Interviewer: How does a nanobody grip a patch of acylphosphatase where a leucine and two glycines lie among lysines, an arginine and aspartates?

The target sequence: MDTRVHIFVLGKVQGVFFRSSTKDKAKELSLSGWVRNLDDGRVEAVFEGEKEAVDKMVEWCKVGPENAKVTKVEVVAEDPKGDFKGFFLRR

The starting binder: EVQLVESGGGLVQPGGSLTLSCAASGFTIINDALAWYRQAPGKKRELVAYIDKDGFTLYMKSVKGRFTISRDNAKNSVYLQMNSLRAEDTAVYYCAAFDTTRPADYWGQGTLVTVSS

Folding the sequences together gives this model.
Amino acid sequence: MDTRVHIFVLGKVQGVFFRSSTKDKAKELSLSGWVRNLDDGRVEAVFEGEKEAVDKMVEWCKVGPENAKVTKVEVVAEDPKGDFKGFFLRR
Amino acid sequence: EVQLVESGGGLVQPGGSLTLSCAASGFTIINDALAWYRQAPGKKRELVAYIDKDGFTLYMKSVKGRFTISRDNAKNSVYLQMNSLRAEDTAVYYCAAFDTTRPADYWGQGTLVTVSS
Repeated sequence: MDTRVHIFVLGKVQGVFFRSSTKDKAKELSLSGWVRNLDDGRVEAVFEGEKEAVDKMVEWCKVGPENAKVTKVEVVAEDPKGDFKGFFLRR
Repeated sequence: EVQLVESGGGLVQPGGSLTLSCAASGFTIINDALAWYRQAPGKKRELVAYIDKDGFTLYMKSVKGRFTISRDNAKNSVYLQMNSLRAEDTAVYYCAAFDTTRPADYWGQGTLVTVSS
């Protein structure tokens, strides 16, 4: 029962180790996908895996690492594709 | 009743300026993060500008330097000053309010901006 979500994180979320912390948490939860910084200051990510793990990952993103100030996480559900080989940082 | 009501949209020539206003009622914006989004026909809604309760701002790349978001907590309002308008800025503009202590976000109904000669 895999789930895939595409998320956007708003707030003070760049320059606070958000991407590396997201990678660490996603690996802990056995999720695949990726995370990146957007030019407008948001963080963008895709997570795919077990529904419960994806739900936990999204809840973690609402808080983020210690120095982040997350104000909104936008979540878009997508059909799972199984096309990721692990979790990685994008540009 | 909670409302966000946008105004100030209209038809403007390329290179022109508009100021959008968004008045909140039924709640105070003092603890909210506020944003303007836009949606052009056939396109996904996209973030245009963002301002948090402390005045920290974010802008989409294509509007940075041309648009300015501001808030006036005493008037319970958020504004978008749009300068040097281009045809690609044509869209319905929505204001939104986010608060981490609320389960729901608040959204306005939108105001149309058309940039055309």

Designer: It has to cover nonpolar surface without stranding charges away from water or a partner. Every structure and outcome here is computed rather than measured. Numbering is sequential along each chain, not an antibody scheme, and residues are the binder's unless assigned to the target. The best design so far is the incumbent.

Interviewer: F56, in CDR2, rests against target K12. Does F56Y make the association less stable?

Designer: Yes, far less stable in the prediction, so the starting design stays. No reliable pose emerges to explain the effect of one hydroxyl.

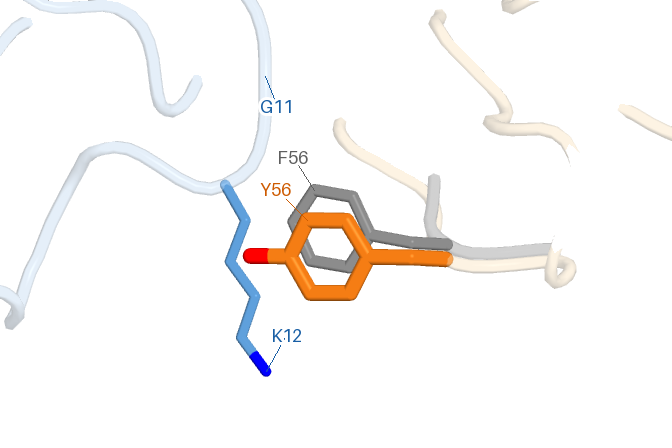
F56Y near target G11 and K12, with the old side chain gray, the new one orange and target residues blue. The close-ups each come from a single predicted structure, whose polar contacts are dashed; the text goes by what most predictions agree on, which may be fewer bonds.

Interviewer: A33 in CDR1 touches target T71, and L58 in CDR2 meets target G41. Is A33F+L58N likely to gain or lose affinity?

Designer: It is predicted to lose a great deal, and its placement is uncertain. Crowding at 33 or lost nonpolar contact at 58 could be responsible.

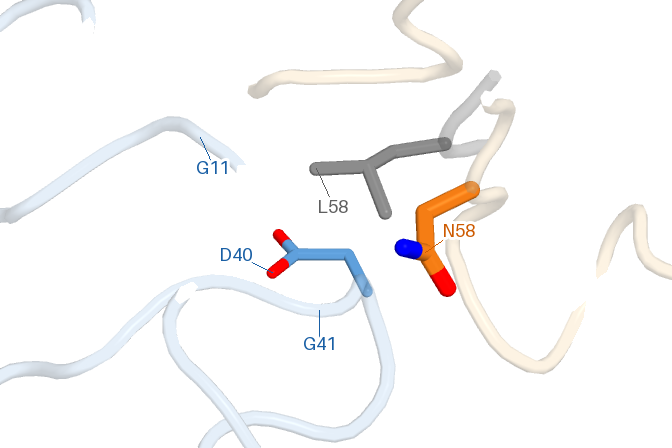
L58N near target G11, D40 and G41.

Interviewer: D52 grazes target K12, which F56 also contacts, while F98 in CDR3 lies against target L10 and K72. How does D52Y+F56Y+F98W alter the interaction?

Designer: The modelled interaction is greatly diminished, with no dependable pose. Three larger side chains may not fit, though F56Y alone already fares badly in this background.

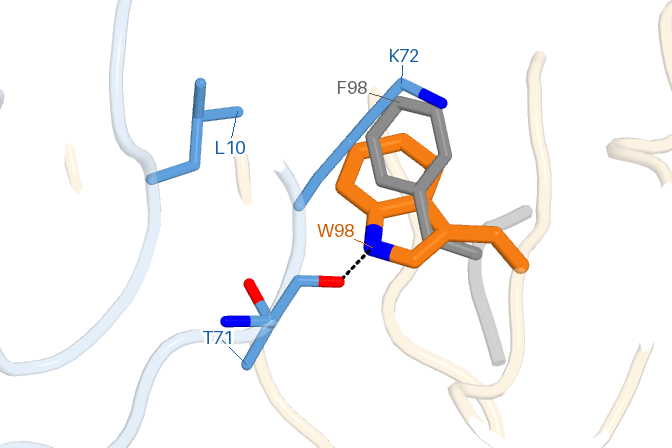
F98W near target L10, T71 and K72.

Interviewer: F56 meets target K12, T100 meets target T71, and D99 has no steady partner. Is binding preserved, improved or reduced following F56Y+D99N+T100V?

Designer: Predicted binding improves, making this the incumbent. Y56 and V100 keep the same partners, and N99 still has none. Valine may suit the methyl group of target T71, but this design cannot separate the mutations. Evidently Y56 is tolerated in this company.

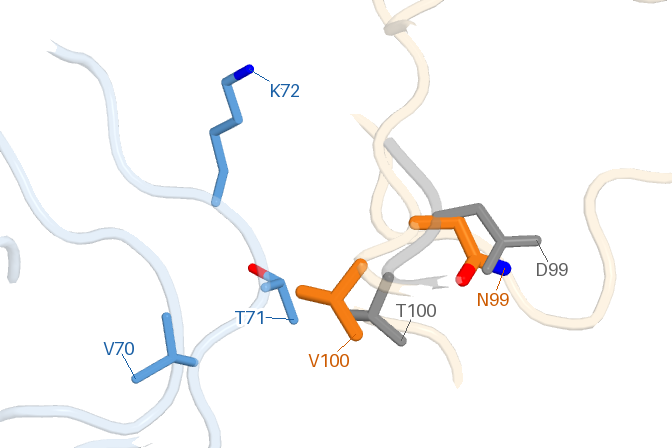
T100V and D99N near target V70, T71 and K72.

Interviewer: In CDR3, N99, T101 and A104 make no lasting target contact. Your call on N99P+T101N+A104Y: keep, cut or indifferent?

Designer: Cut; computed binding is far worse, and the pose is unresolved. Contacts don't explain it, though proline might distort the loop.

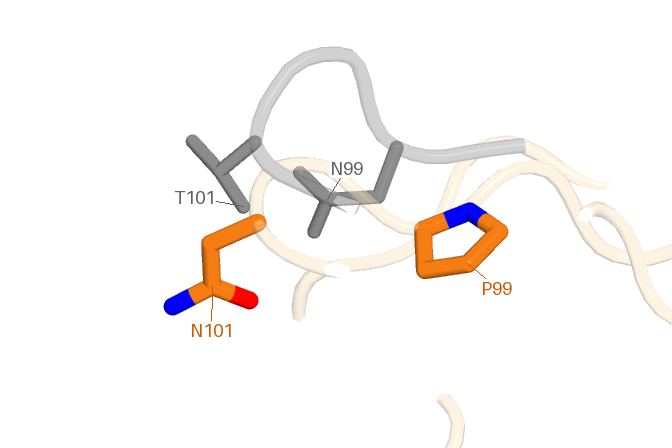
N99P and T101N, with no target residue close enough to draw.

Interviewer: Y50 covers target L10 and G11 and hydrogen-bonds to target T71. Y56 touches target K12, and D105 forms a salt bridge with target K72. Would I regret ordering Y50N+Y56F+D105F?

Designer: Probably; expected binding gets much worse, without a trustworthy pose. Losing the ring at 50, the charge pair, or both could account for that.

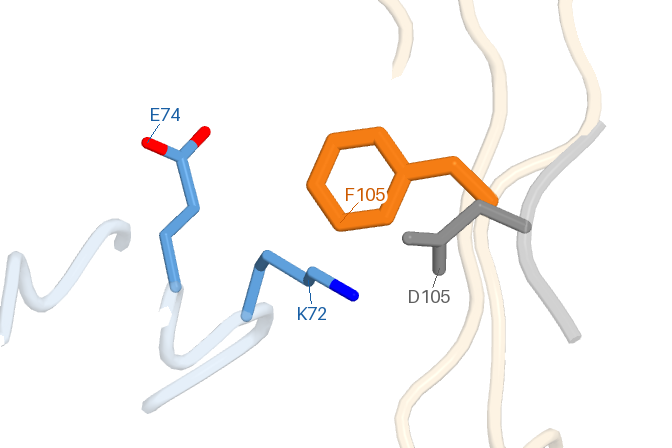
D105F laid onto the earlier pose, near target K72 and E74.

Interviewer: D52 now pairs with target K12, Y59 brushes target D40, and V100 contacts target T71. Does D52E+Y59H+V100H destabilize the association?

Designer: Yes, severely in the prediction, leaving no clear arrangement. A longer acid may misalign the salt bridge, or histidine may fit poorly where valine sits.

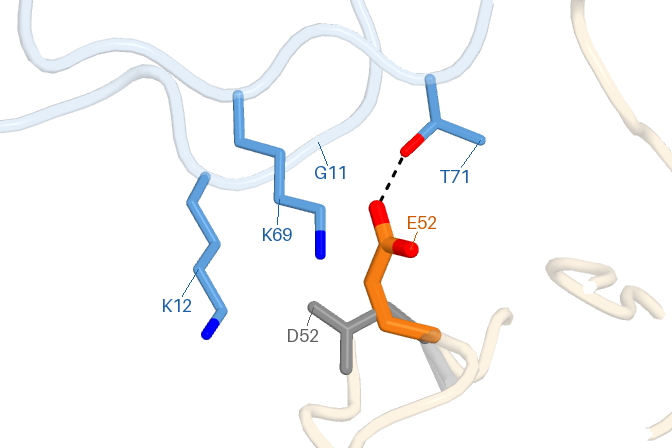
D52E near target G11, K12, K69 and T71.

Interviewer: Y50 engages target L10, G11 and T71, and Y56 leans on target K12. Should Y50Q+Y56E gain or lose affinity?

Designer: A large loss is predicted, and the new contacts are uncertain. Flexible polar chains probably cannot replace two flat rings against this strand.

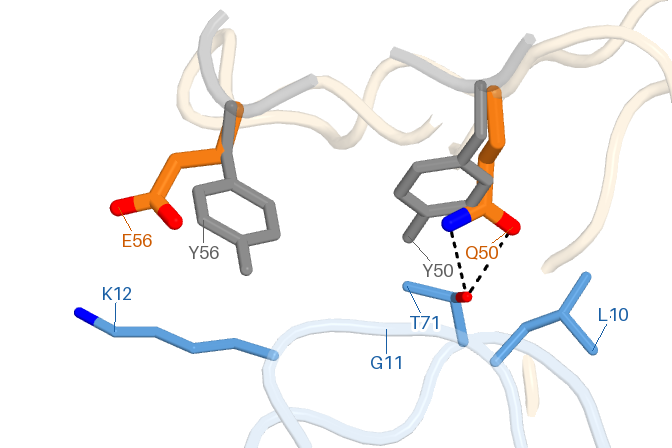
Y50Q+Y56E near target L10, G11, K12 and T71.

Interviewer: A33 sits against target T71. What does A33G do to the interaction?

Designer: It enhances the modelled interaction and joins the incumbent. G33 only grazes target T71, while Y50 now presses against that threonine. D54 gains a salt bridge to target K69, and V100 reaches target K62. The framework gives up Y37's hydrogen bond to target E74 and K61's salt bridge to target D39. Removing a methyl may let the loops settle closer.

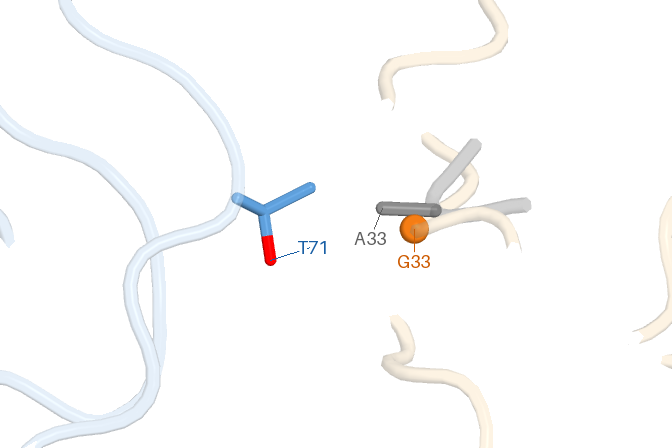
A33G near target T71.

Interviewer: Y56 contacts target K12, and F98 spans target L10 and K72. Does Y56D+F98V preserve, improve or reduce binding?

Designer: Predicted binding is sharply reduced, with no settled pose. An acid offered to the lysine apparently cannot make up for removing two rings.

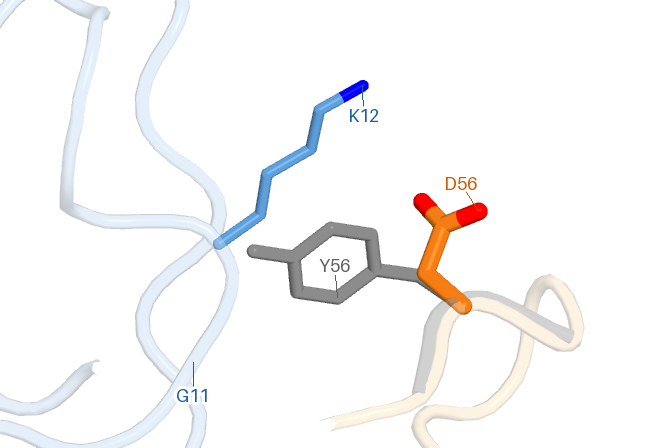
Y56D laid onto the earlier pose, near target G11 and K12.

Interviewer: F98 lies on target L10 and K72, while N99 skims target T71. Keep, cut or indifferent on F98L+N99V?

Designer: Cut; computed binding worsens greatly, and placement is unreliable. Leucine may lack the necessary breadth, although valine at 99 could also disturb the loop.

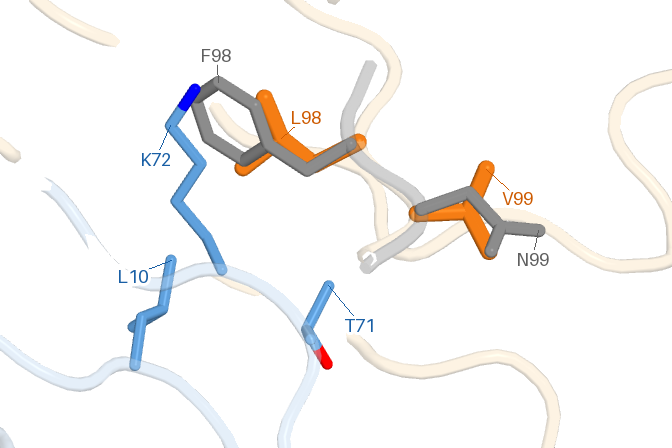
F98L+N99V near target L10, T71 and K72.

Interviewer: Y50 covers target L10, G11 and T71, hydrogen-bonding to the last, and R102 has no steady partner. Is Y50F+R102K an order I'd regret?

Designer: No, it improves predicted binding and becomes the incumbent. F50 covers the same residues without the hydrogen bond, and K102 stays unengaged. Y56 adds target G11, and V100 adds target K72, against which D105 no longer packs. The hydroxyl may not repay the cost of leaving water, but R102K could contribute too.

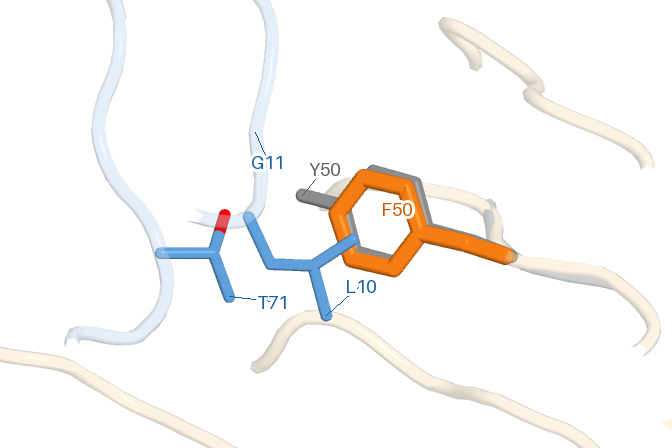
Y50F near target L10, G11 and T71.

Interviewer: Y56 now lies over target G11 and K12. Does Y56F make the association less stable?

Designer: No, modelled stability is about the same, and the incumbent keeps Y56. Phenylalanine makes both contacts, suggesting that the ring does the work in this background.

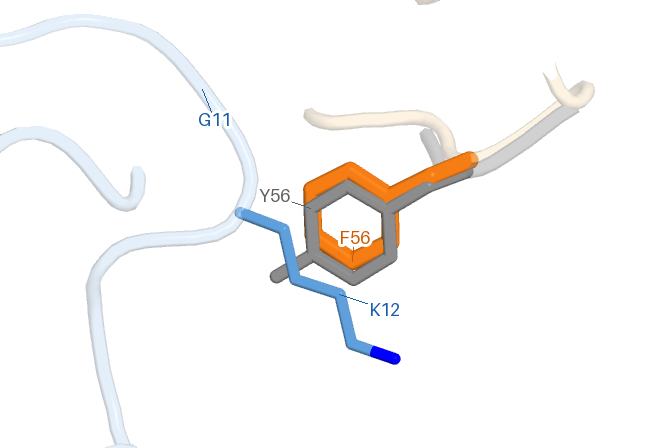
Y56F near target G11 and K12.

Interviewer: V100 touches target K62, V70, T71 and K72, with a backbone-to-backbone hydrogen bond to that threonine. Is V100T likely to gain or lose affinity?

Designer: It is predicted to lose affinity, so valine stays. Threonine keeps the backbone bond but drops target K62 and K72, while D105 regains packing against the latter. The two side chains are similar in size, so valine's nonpolar surface probably better suits the lysines' hydrocarbon stems.

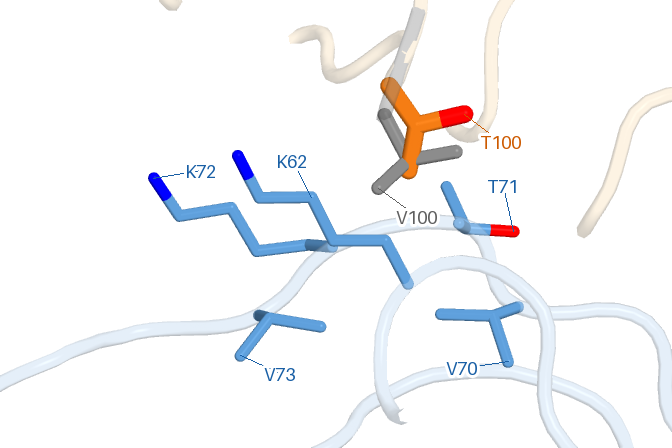
V100T near target K62, V70, T71, K72 and V73.

Interviewer: D54, in CDR2, forms a salt bridge with target K69. How does D54I alter the interaction?

Designer: The computed interaction is greatly diminished, and no convincing pose remains. Isoleucine cannot pair with lysine's charge, which is a likely reason.

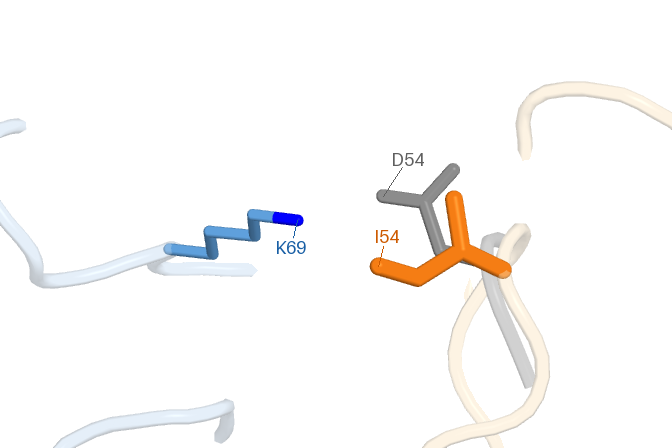
D54I laid onto the earlier pose, near target K69.

Interviewer: F50 covers target L10, G11 and T71, and N99 just brushes that threonine. Is binding preserved, improved or reduced with F50Y+N99D?

Designer: Reduced, in the prediction. Y50 restores the hydrogen bond, and D99 remains marginal. F98 gains packing against target T71 and D105 against target K72, but Y56 loses target G11 and V100 loses target K72. This largely reverses the shifts seen with Y50F+R102K, implicating the hydroxyl without isolating it.

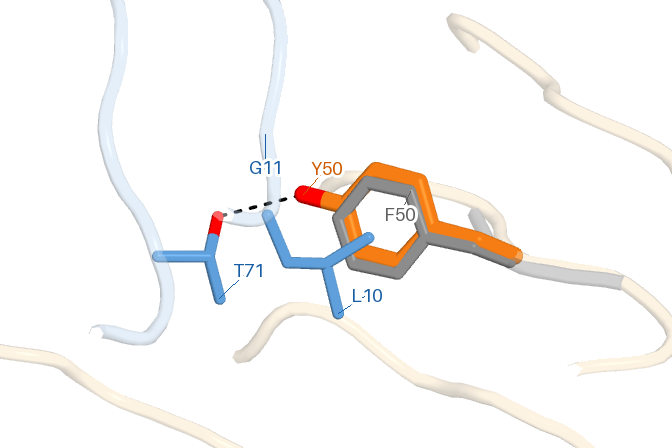
F50Y near target L10, G11 and T71.

Interviewer: Which design comes out best overall?

Designer: The one carrying A33G+Y50F+F56Y+D99N+T100V+R102K. Its predicted binding is far better than the start's, and its interface is modelled with confidence.

Its sequence: EVQLVESGGGLVQPGGSLTLSCAASGFTIINDGLAWYRQAPGKKRELVAFIDKDGYTLYMKSVKGRFTISRDNAKNSVYLQMNSLRAEDTAVYYCAAFNVTKPADYWGQGTLVTVSS

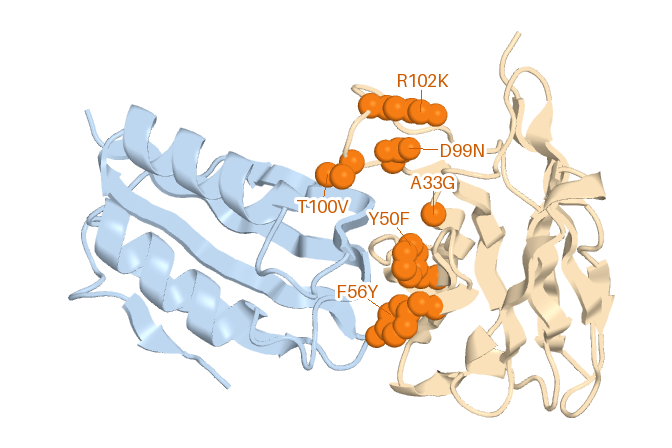
The whole final complex, with the target pale blue, the binder pale orange and side chains that differ from the start as orange spheres.

Interviewer: What does this target want from a binder?

Designer: The predictions favor flat rings over its strands: F50 on target L10, G11 and T71, tyrosine or phenylalanine at 56 on target G11 and K12, and F98 on target L10 and K72. They favor glycine at 33 and a compact, nonpolar valine at 100. Acids meet the lysines, D54 with target K69 and D105 with target K72, while L47 and L58 cover target D40, G41 and R42.

Single mutations argue against a hydroxyl at 100 or a hydrophobe replacing the acid at 54. Combined mutations warn, less specifically, against removing the rings, adding bulk at 33, or restoring the hydroxyl at 50 for the sake of its hydrogen bond.